# Side-chain swaps in a minibinder against IceA2

The target is the IceA2 protein from Helicobacter.

Target sequence: MAYIVKLENNQAKLYENGSYKRSVGSNVSSANCSDEWTICIEKGLAKLYTTKTGSFKRSIGESNAVSAQVNGDSIFISYANGTTKEYKASSGSFVRSC

Starting minibinder: SRKAILTRHFDRFEEAAARAAKDPARFLAVIDHTVDVANELLKDSDRLIKLFNPVGSNMNDAYYAKSEKELKENVRLAREAFDKLIRAMQ

In silico complex, binder last:
Amino acid sequence: MAYIVKLENNQAKLYENGSYKRSVGSNVSSANCSDEWTICIEKGLAKLYTTKTGSFKRSIGESNAVSAQVNGDSIFISYANGTTKEYKASSGSFVRSC
Amino acid sequence: SRKAILTRHFDRFEEAAARAAKDPARFLAVIDHTVDVANELLKDSDRLIKLFNPVGSNMNDAYYAKSEKELKENVRLAREAFDKLIRAMQ
Repeated sequence: MAYIVKLENNQAKLYENGSYKRSVGSNVSSANCSDEWTICIEKGLAKLYTTKTGSFKRSIGESNAVSAQVNGDSIFISYANGTTKEYKASSGSFVRSC
Repeated sequence: SRKAILTRHFDRFEEAAARAAKDPARFLAVIDHTVDVANELLKDSDRLIKLFNPVGSNMNDAYYAKSEKELKENVRLAREAFDKLIRAMQ
């Protein structure tokens, strides 16, 4: 099973195996997902949702986020100043600057 | 009832927001706990999950507020979204 995310109508639309399942977020400018976590950039903040339910979990990181990637429990957030930082999805804790 | 539990936790969020400048760590902990409680209580309803998501998002926006004015606005938006959720649970 594989989830992908597409941006449409300022929301992150989640498809499982090609079938639309749910939408998350508002004012979404960038989104990425795994089968467990979906990360959206909403007005410069990274917002985390559970992929399989669409439930909001937490905001992660700092203001002025422009994009983020998901790899397992790792969230990599890139900021407007060109820096990228790693966080844990499960706790929101900062791990390192990249 | 789920409504009563959610209302108590949202009231705690508003109380913690009033002291957010003095104790930002507690404010975040209250927000995270409120989200966890709500997600557990609402887990079986896609419709109610969608109505709660703006509540959680606005509570977190309040944590990131850069001024008291911005904090109060995000608390107001969270309350507005919360009231909509509660009305839907009738």

Every structure and outcome here reflects how a computer model sees the interface, and none is a laboratory measurement.

## Isoleucine 49 to phenylalanine

Swapping the binder's isoleucine 49 to phenylalanine gives a much poorer predicted binder. Ile49, in helix 3, rests against the target's Ser55, while the mutant cannot be placed on the target with confidence. The ring may be too bulky beside this loop, and the starting sequence remains the working design.

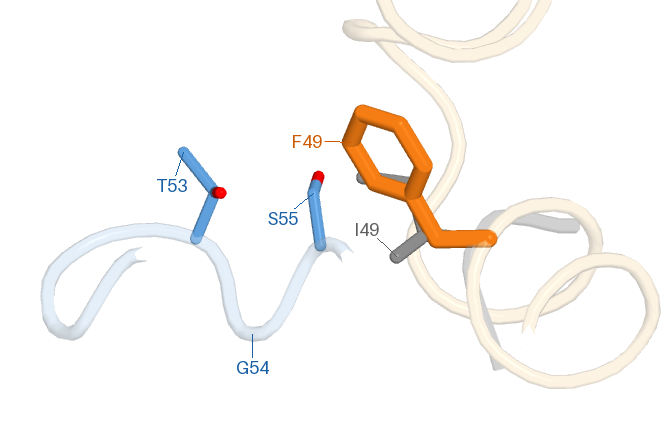
Isoleucine 49 to phenylalanine near target Thr53, Gly54 and Ser55, with the old side chain gray, the new one orange and target residues blue. Dashes in these pictures mark polar contacts in a single prediction; only those that persist from model to model count as bonds in the text.

## Isoleucine 49 to serine

Changing isoleucine 49 to serine is computed to be unfavorable. The small, polar side chain only grazes target Ser55, so it probably leaves unfilled the space that isoleucine occupies. Ile49 stays.

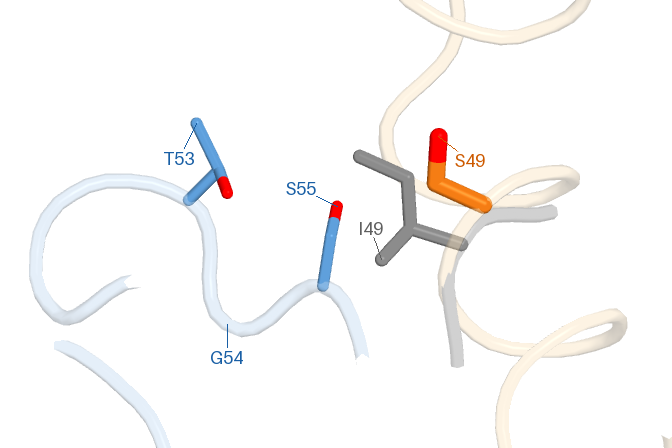
Isoleucine 49 to serine, with target Thr53, Gly54 and Ser55.

## Aspartate 61 to phenylalanine

Aspartate 61 to phenylalanine, also in helix 3, is computed to be strongly unfavorable. Asp61 forms a salt bridge with target Lys47. The ring instead lies against target Glu42, Lys43, Leu45 and Lys47, which apparently cannot make up for the charge pair. Binder Asn53 also loses its packing on target Ser55, and binder Asn60 its hydrogen bond to the backbone of target Ser59.

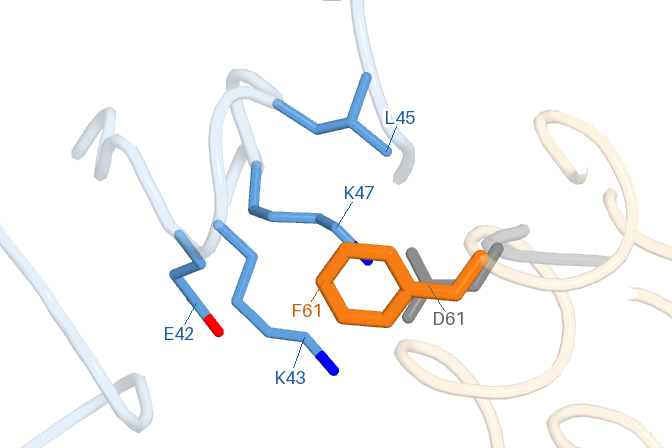
Aspartate 61 to phenylalanine, with target Glu42, Lys43, Leu45 and Lys47.

## Aspartate 61 to glutamate

With aspartate 61 changed to glutamate, the mutant is a far poorer predicted binder. Glu61 keeps the salt bridge to target Lys47 and packs against that residue too, but binder Ser57 loses its backbone hydrogen bond to the same lysine. The extra methylene may disturb the arrangement around Lys47, suggesting that length matters as well as charge. Asp61 is retained.

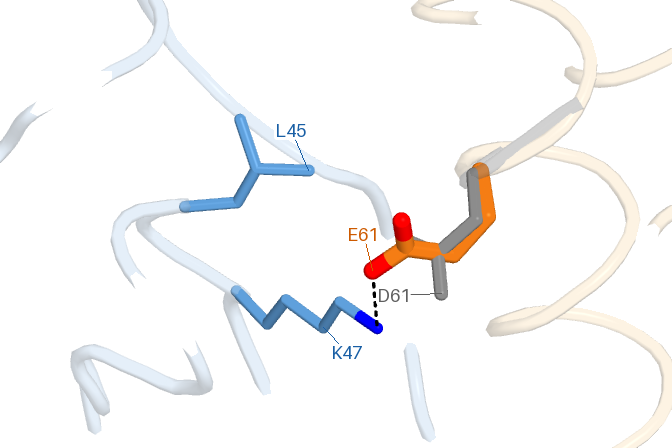
Aspartate 61 to glutamate, with target Leu45 and Lys47.

## Asparagine 53 to aspartate

Replacing asparagine 53 with aspartate is computed to be highly unfavorable. From helix 3, Asn53 hydrogen-bonds to the backbone of target Gly54 and Phe56 and packs against Ser55 and Phe56. Aspartate keeps the Phe56 contacts and meets target Tyr49, but lets go of Gly54 and Ser55. An amide can both donate and accept hydrogen bonds, whereas a carboxylate only accepts, which likely suits this stretch of backbone less well.

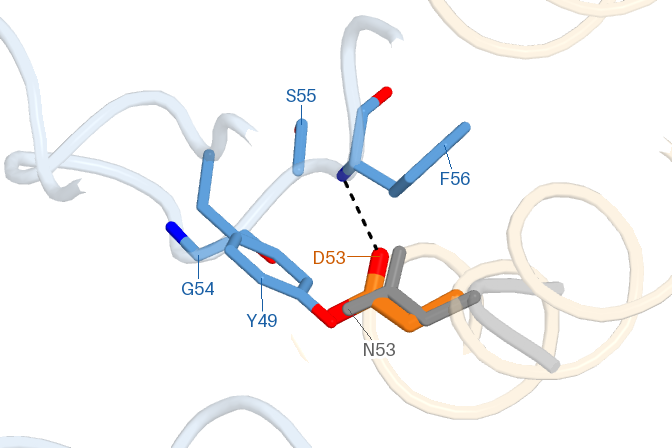
Asparagine 53 to aspartate, with target Tyr49, Gly54, Ser55 and Phe56.

## Isoleucine 49 to leucine

Isoleucine 49 to leucine makes a much poorer predicted binder. Leucine has the same size but branches farther from the backbone, and it only brushes target Ser55. Taken with phenylalanine and serine, this points to a need for isoleucine's particular shape, though the contacts don't explain why leucine fares worse than serine.

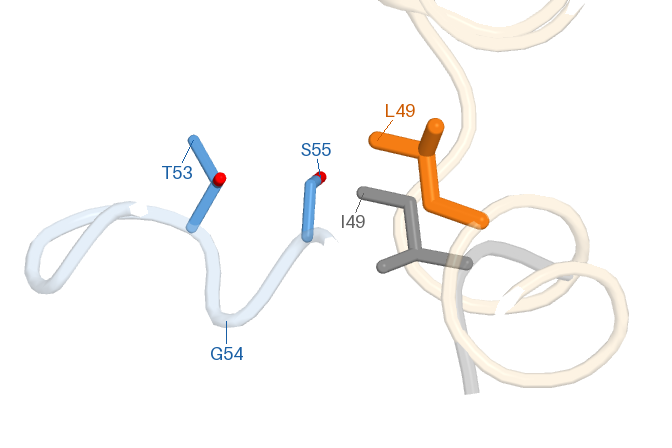
Isoleucine 49 to leucine, with target Thr53, Gly54 and Ser55.

## Asparagine 60 to leucine

The swap of asparagine 60 to leucine is computed to be very unfavorable. Asn60, in helix 3, sits against target Phe56 and Ser59 and hydrogen-bonds to the Ser59 backbone. The mutant has no reliable docked arrangement. Leucine cannot make that bond and may offer too little in exchange.

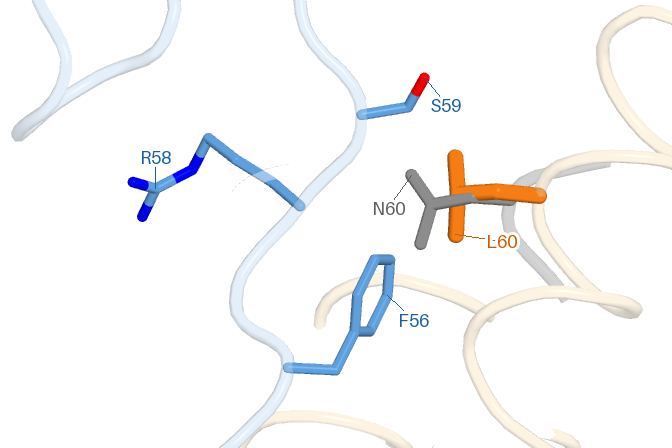
Asparagine 60 to leucine, with target Phe56, Arg58 and Ser59.

## Aspartate 36 to tryptophan

Aspartate 36 to tryptophan, in helix 2, is computed to be roughly neutral. Asp36 has a salt bridge with target Lys57, while tryptophan finds no lasting contact with the target. That charge pair therefore seems dispensable. With nothing gained, the working design keeps Asp36.

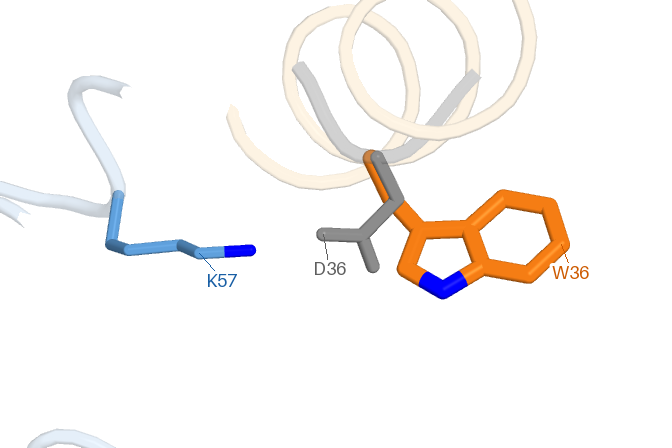
Aspartate 36 to tryptophan, with target Lys57.

## Lysine 66 to tyrosine

Turning lysine 66 to tyrosine yields a far poorer predicted binder. Lys66 lies in a binder loop and makes only glancing contact with target Ser63, yet the mutant's placement becomes uncertain. So light a contact doesn't account for a loss this large. Lys66 stays.

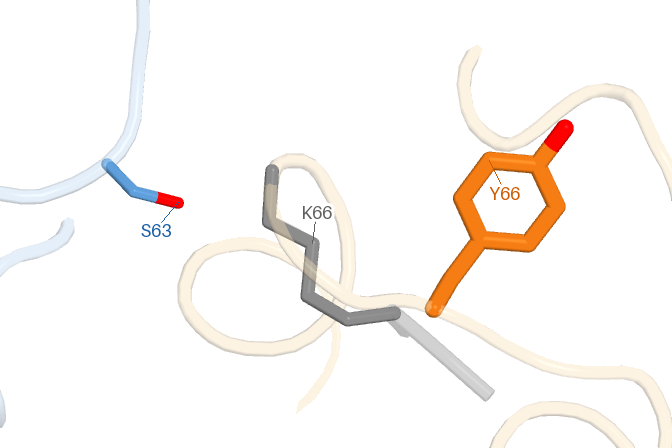
Lysine 66 to tyrosine near target Ser63, with the mutant laid onto the earlier design's pose.

## Valine 35 to tyrosine

Valine 35 to tyrosine is computed to be strongly unfavorable. Val35 reaches from helix 2 to pack against target Phe56 and Lys57, and with tyrosine there is no trustworthy complex. The space probably suits a compact side chain and cannot take a ring.

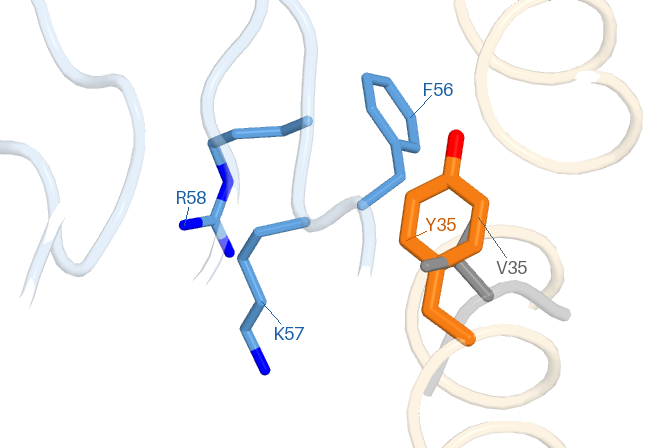
Valine 35 to tyrosine, with target Phe56, Lys57 and Arg58.

## Lysine 50 to histidine

The lysine 50 to histidine mutant is a better predicted binder. Lys50, in helix 3, has no consistent target contact, and histidine just reaches target Ser23. That touch explains little. Removing a positive charge near target Arg22 might help, but this is an inference. His50 enters the working design.

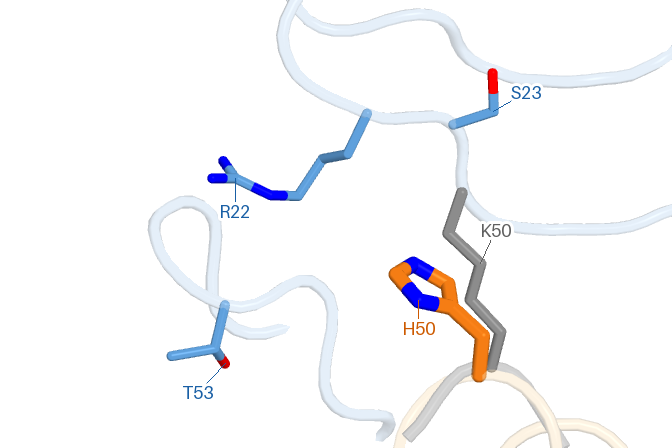
Lysine 50 to histidine, with target Arg22, Ser23 and Thr53.

## Tyrosine 64 to asparagine

Changing tyrosine 64 to asparagine is computed to be highly unfavorable. Tyr64, in helix 3, spreads over target Leu45, Ser59, Gly61 and Glu62 and hydrogen-bonds to the Gly61 backbone. Asparagine retains only the Leu45 packing. Both it and binder Asn60 gain a hydrogen bond to target Ser59, but these seem a poor substitute for the ring's broad coverage. Tyr64 is kept.

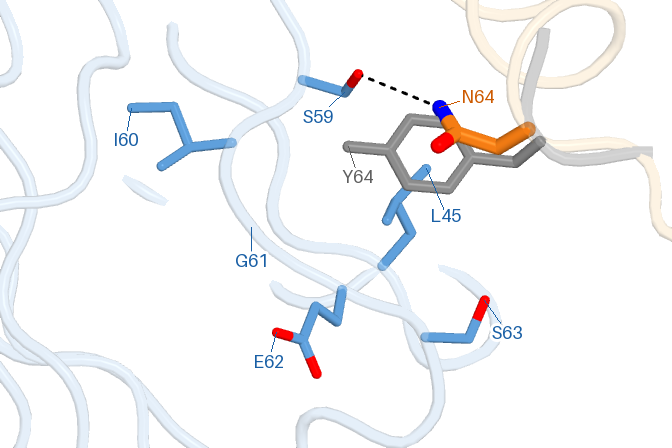
Tyrosine 64 to asparagine, with target Leu45 and the stretch from Ser59 to Ser63.

## Asparagine 60 to tyrosine

Asparagine 60 to tyrosine produces a better predicted binder. The hydrogen bond to the backbone of target Ser59 goes, but the ring keeps the packing on Phe56 and Ser59 and extends it to Arg58. Aromatic rings often lie well against arginine, and this wider coverage may repay the lost bond in a way leucine cannot. The working design now carries His50 and Tyr60.

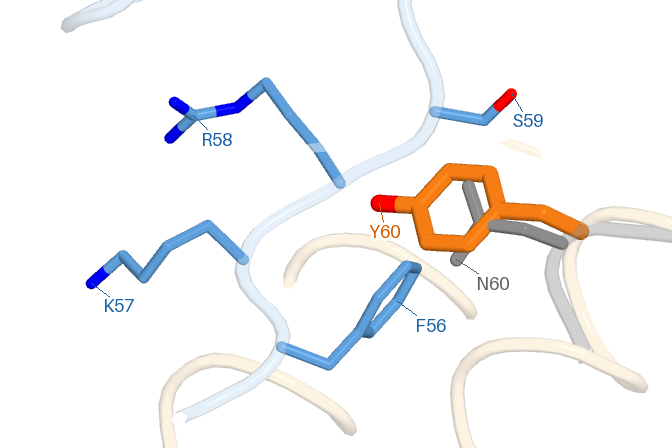
Asparagine 60 to tyrosine, with target Phe56, Lys57, Arg58 and Ser59.

## Tyrosine 60 to arginine

Swapping the new tyrosine 60 to arginine is computed to be very unfavorable. Arginine covers the same target residues, Phe56, Arg58 and Ser59, and restores the Ser59 backbone hydrogen bond, while binder Asn53 picks up target Tyr49. However, it puts a positive charge close to target Arg58, and repulsion likely outweighs those gains.

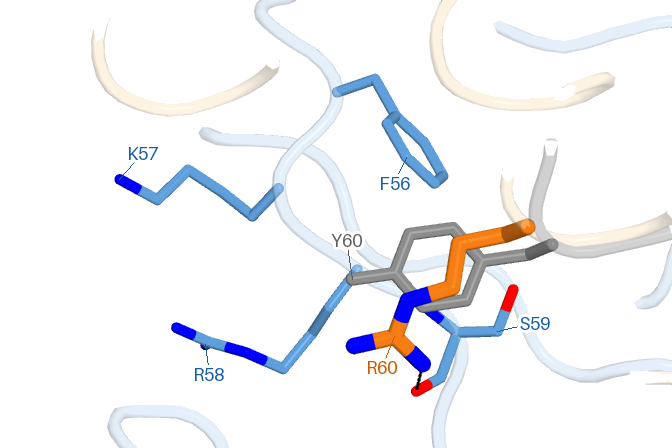
Tyrosine 60 to arginine, with target Phe56, Lys57, Arg58 and Ser59.

## Aspartate 32 to glutamate

Aspartate 32 to glutamate, in helix 2, is computed to be favorable. Neither side chain holds a contact with the target, although binder Asn53 regains its packing on target Ser55. The benefit is presumably indirect, perhaps because glutamate suits a helix better than aspartate does. Glu32 joins His50 and Tyr60 in the working design.

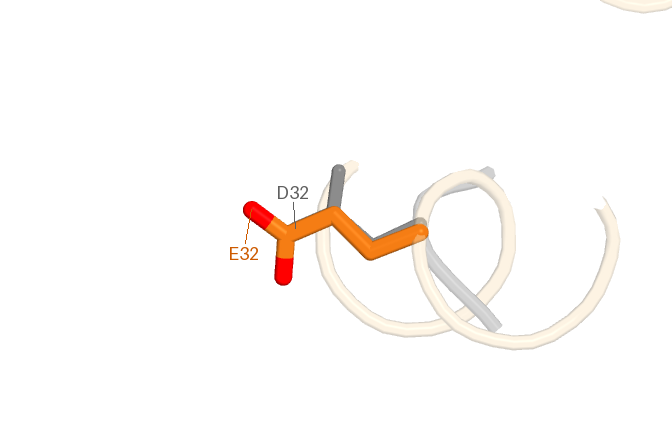
Aspartate 32 to glutamate, with no target residue close enough to be drawn.

## Tyrosine 60 to leucine

With tyrosine 60 changed to leucine, the design is a much poorer predicted binder. Leucine packs against target Phe56 and Ser59 but not Arg58. Binder Asn53 gains contact with target Tyr49, while binder Tyr64 comes away from target Ser59, Gly61 and Glu62. Leucine offers neither asparagine's hydrogen bond nor tyrosine's reach, which may be why it fares badly against both. Tyr60 stays.

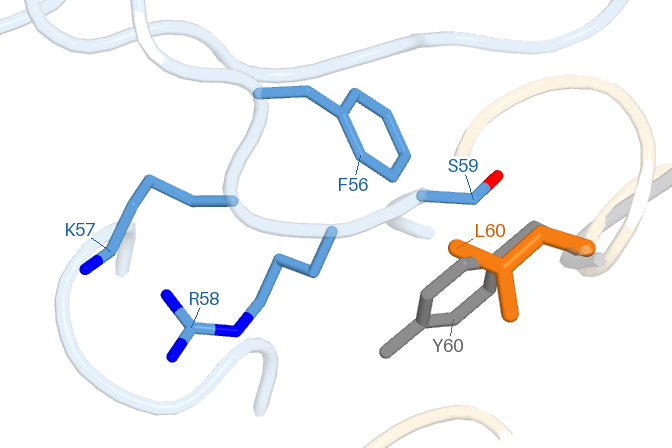
Tyrosine 60 to leucine, with target Phe56, Lys57, Arg58 and Ser59.

## Valine 35 to lysine

Valine 35 to lysine is computed to be strongly unfavorable. Where valine nestles against target Phe56 and Lys57, lysine leaves the binding mode unresolved. As with tyrosine, size may be the trouble, and a positive charge next to Lys57 could add to it.

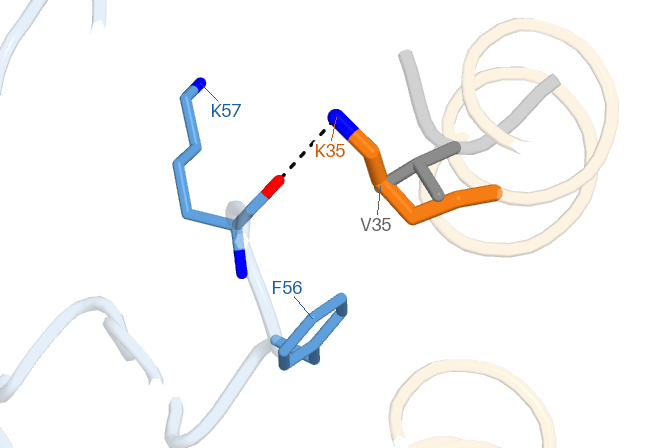
Valine 35 to lysine, with target Phe56 and Lys57.

## Asparagine 39 to serine

The asparagine 39 to serine mutant is about as good a predicted binder as the working design. Asn39, in helix 2, hydrogen-bonds to the backbone of target Phe56, whereas serine merely skims Ser55, Phe56 and Lys57. Binder Asn53 also loses its packing on target Ser55. Neither lost contact appears essential, but the swap brings no advantage and is not kept.

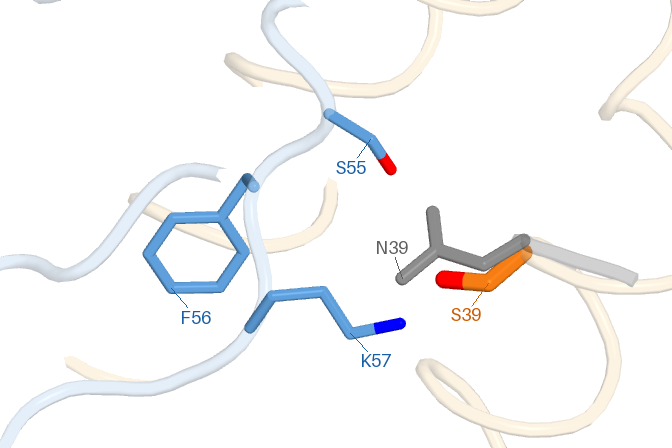
Asparagine 39 to serine, with target Ser55, Phe56 and Lys57.

## Aspartate 61 to leucine

Replacing aspartate 61 with leucine gives a far poorer predicted binder. Leucine cannot form the salt bridge with target Lys47, and no dependable pose emerges. Alongside phenylalanine and glutamate, this suggests the site needs a side chain that is both short and acidic. Asp61 remains.

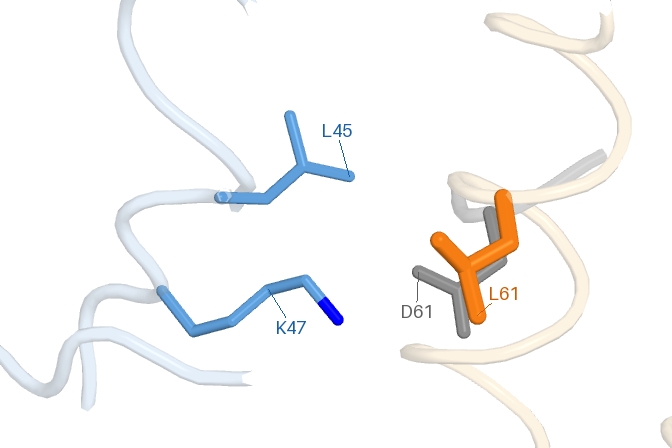
Aspartate 61 to leucine, with target Leu45 and Lys47.

## What the predictions favor against IceA2

The best design combines lysine 50 to histidine, asparagine 60 to tyrosine and aspartate 32 to glutamate. It is a much better predicted binder than the starting sequence, with a confidently modelled interface.

Final sequence: SRKAILTRHFDRFEEAAARAAKDPARFLAVIEHTVDVANELLKDSDRLIHLFNPVGSNMYDAYYAKSEKELKENVRLAREAFDKLIRAMQ

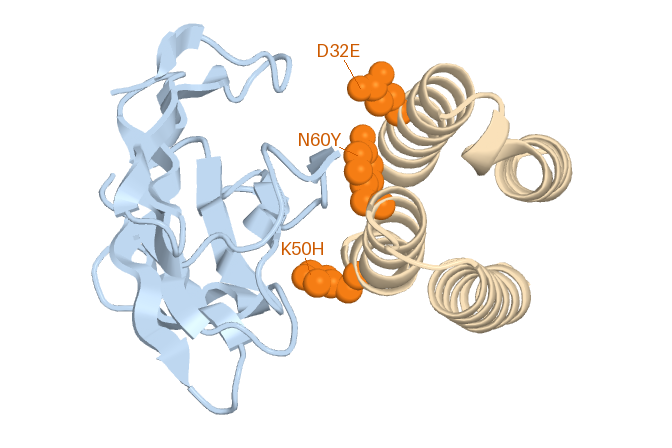
The whole final complex, with the target pale blue, the binder pale orange and the side chains that differ from the start as orange spheres.

Helix 3 carries most of the interface. The predictions favor isoleucine at binder position 49 against target Ser55, and an amide at 53 for the backbone of Gly54 and Phe56. Target Lys47 is best met by a short acid at 61, with the hydrogen bonds from binder Ser57 intact. Tyrosines at 60 and 64 cover the target's Phe56, Arg58 and Ser59 and its Leu45, Gly61 and Glu62.

On helix 2, the predictions favor compact, nonpolar valine at 35 against target Phe56 and Lys57, while 36 and 39 each tolerate the swap tried. Glu32, His50 and Lys66 are preferred for reasons the contacts leave unclear.

The changes to avoid, by these predictions, are bulk at 35 or 49, a negative charge at 53, a positive charge or leucine at 60, shrinking Tyr64, and tyrosine at 66. Even conservative swaps, such as isoleucine 49 to leucine or aspartate 61 to glutamate, carry a large computed cost.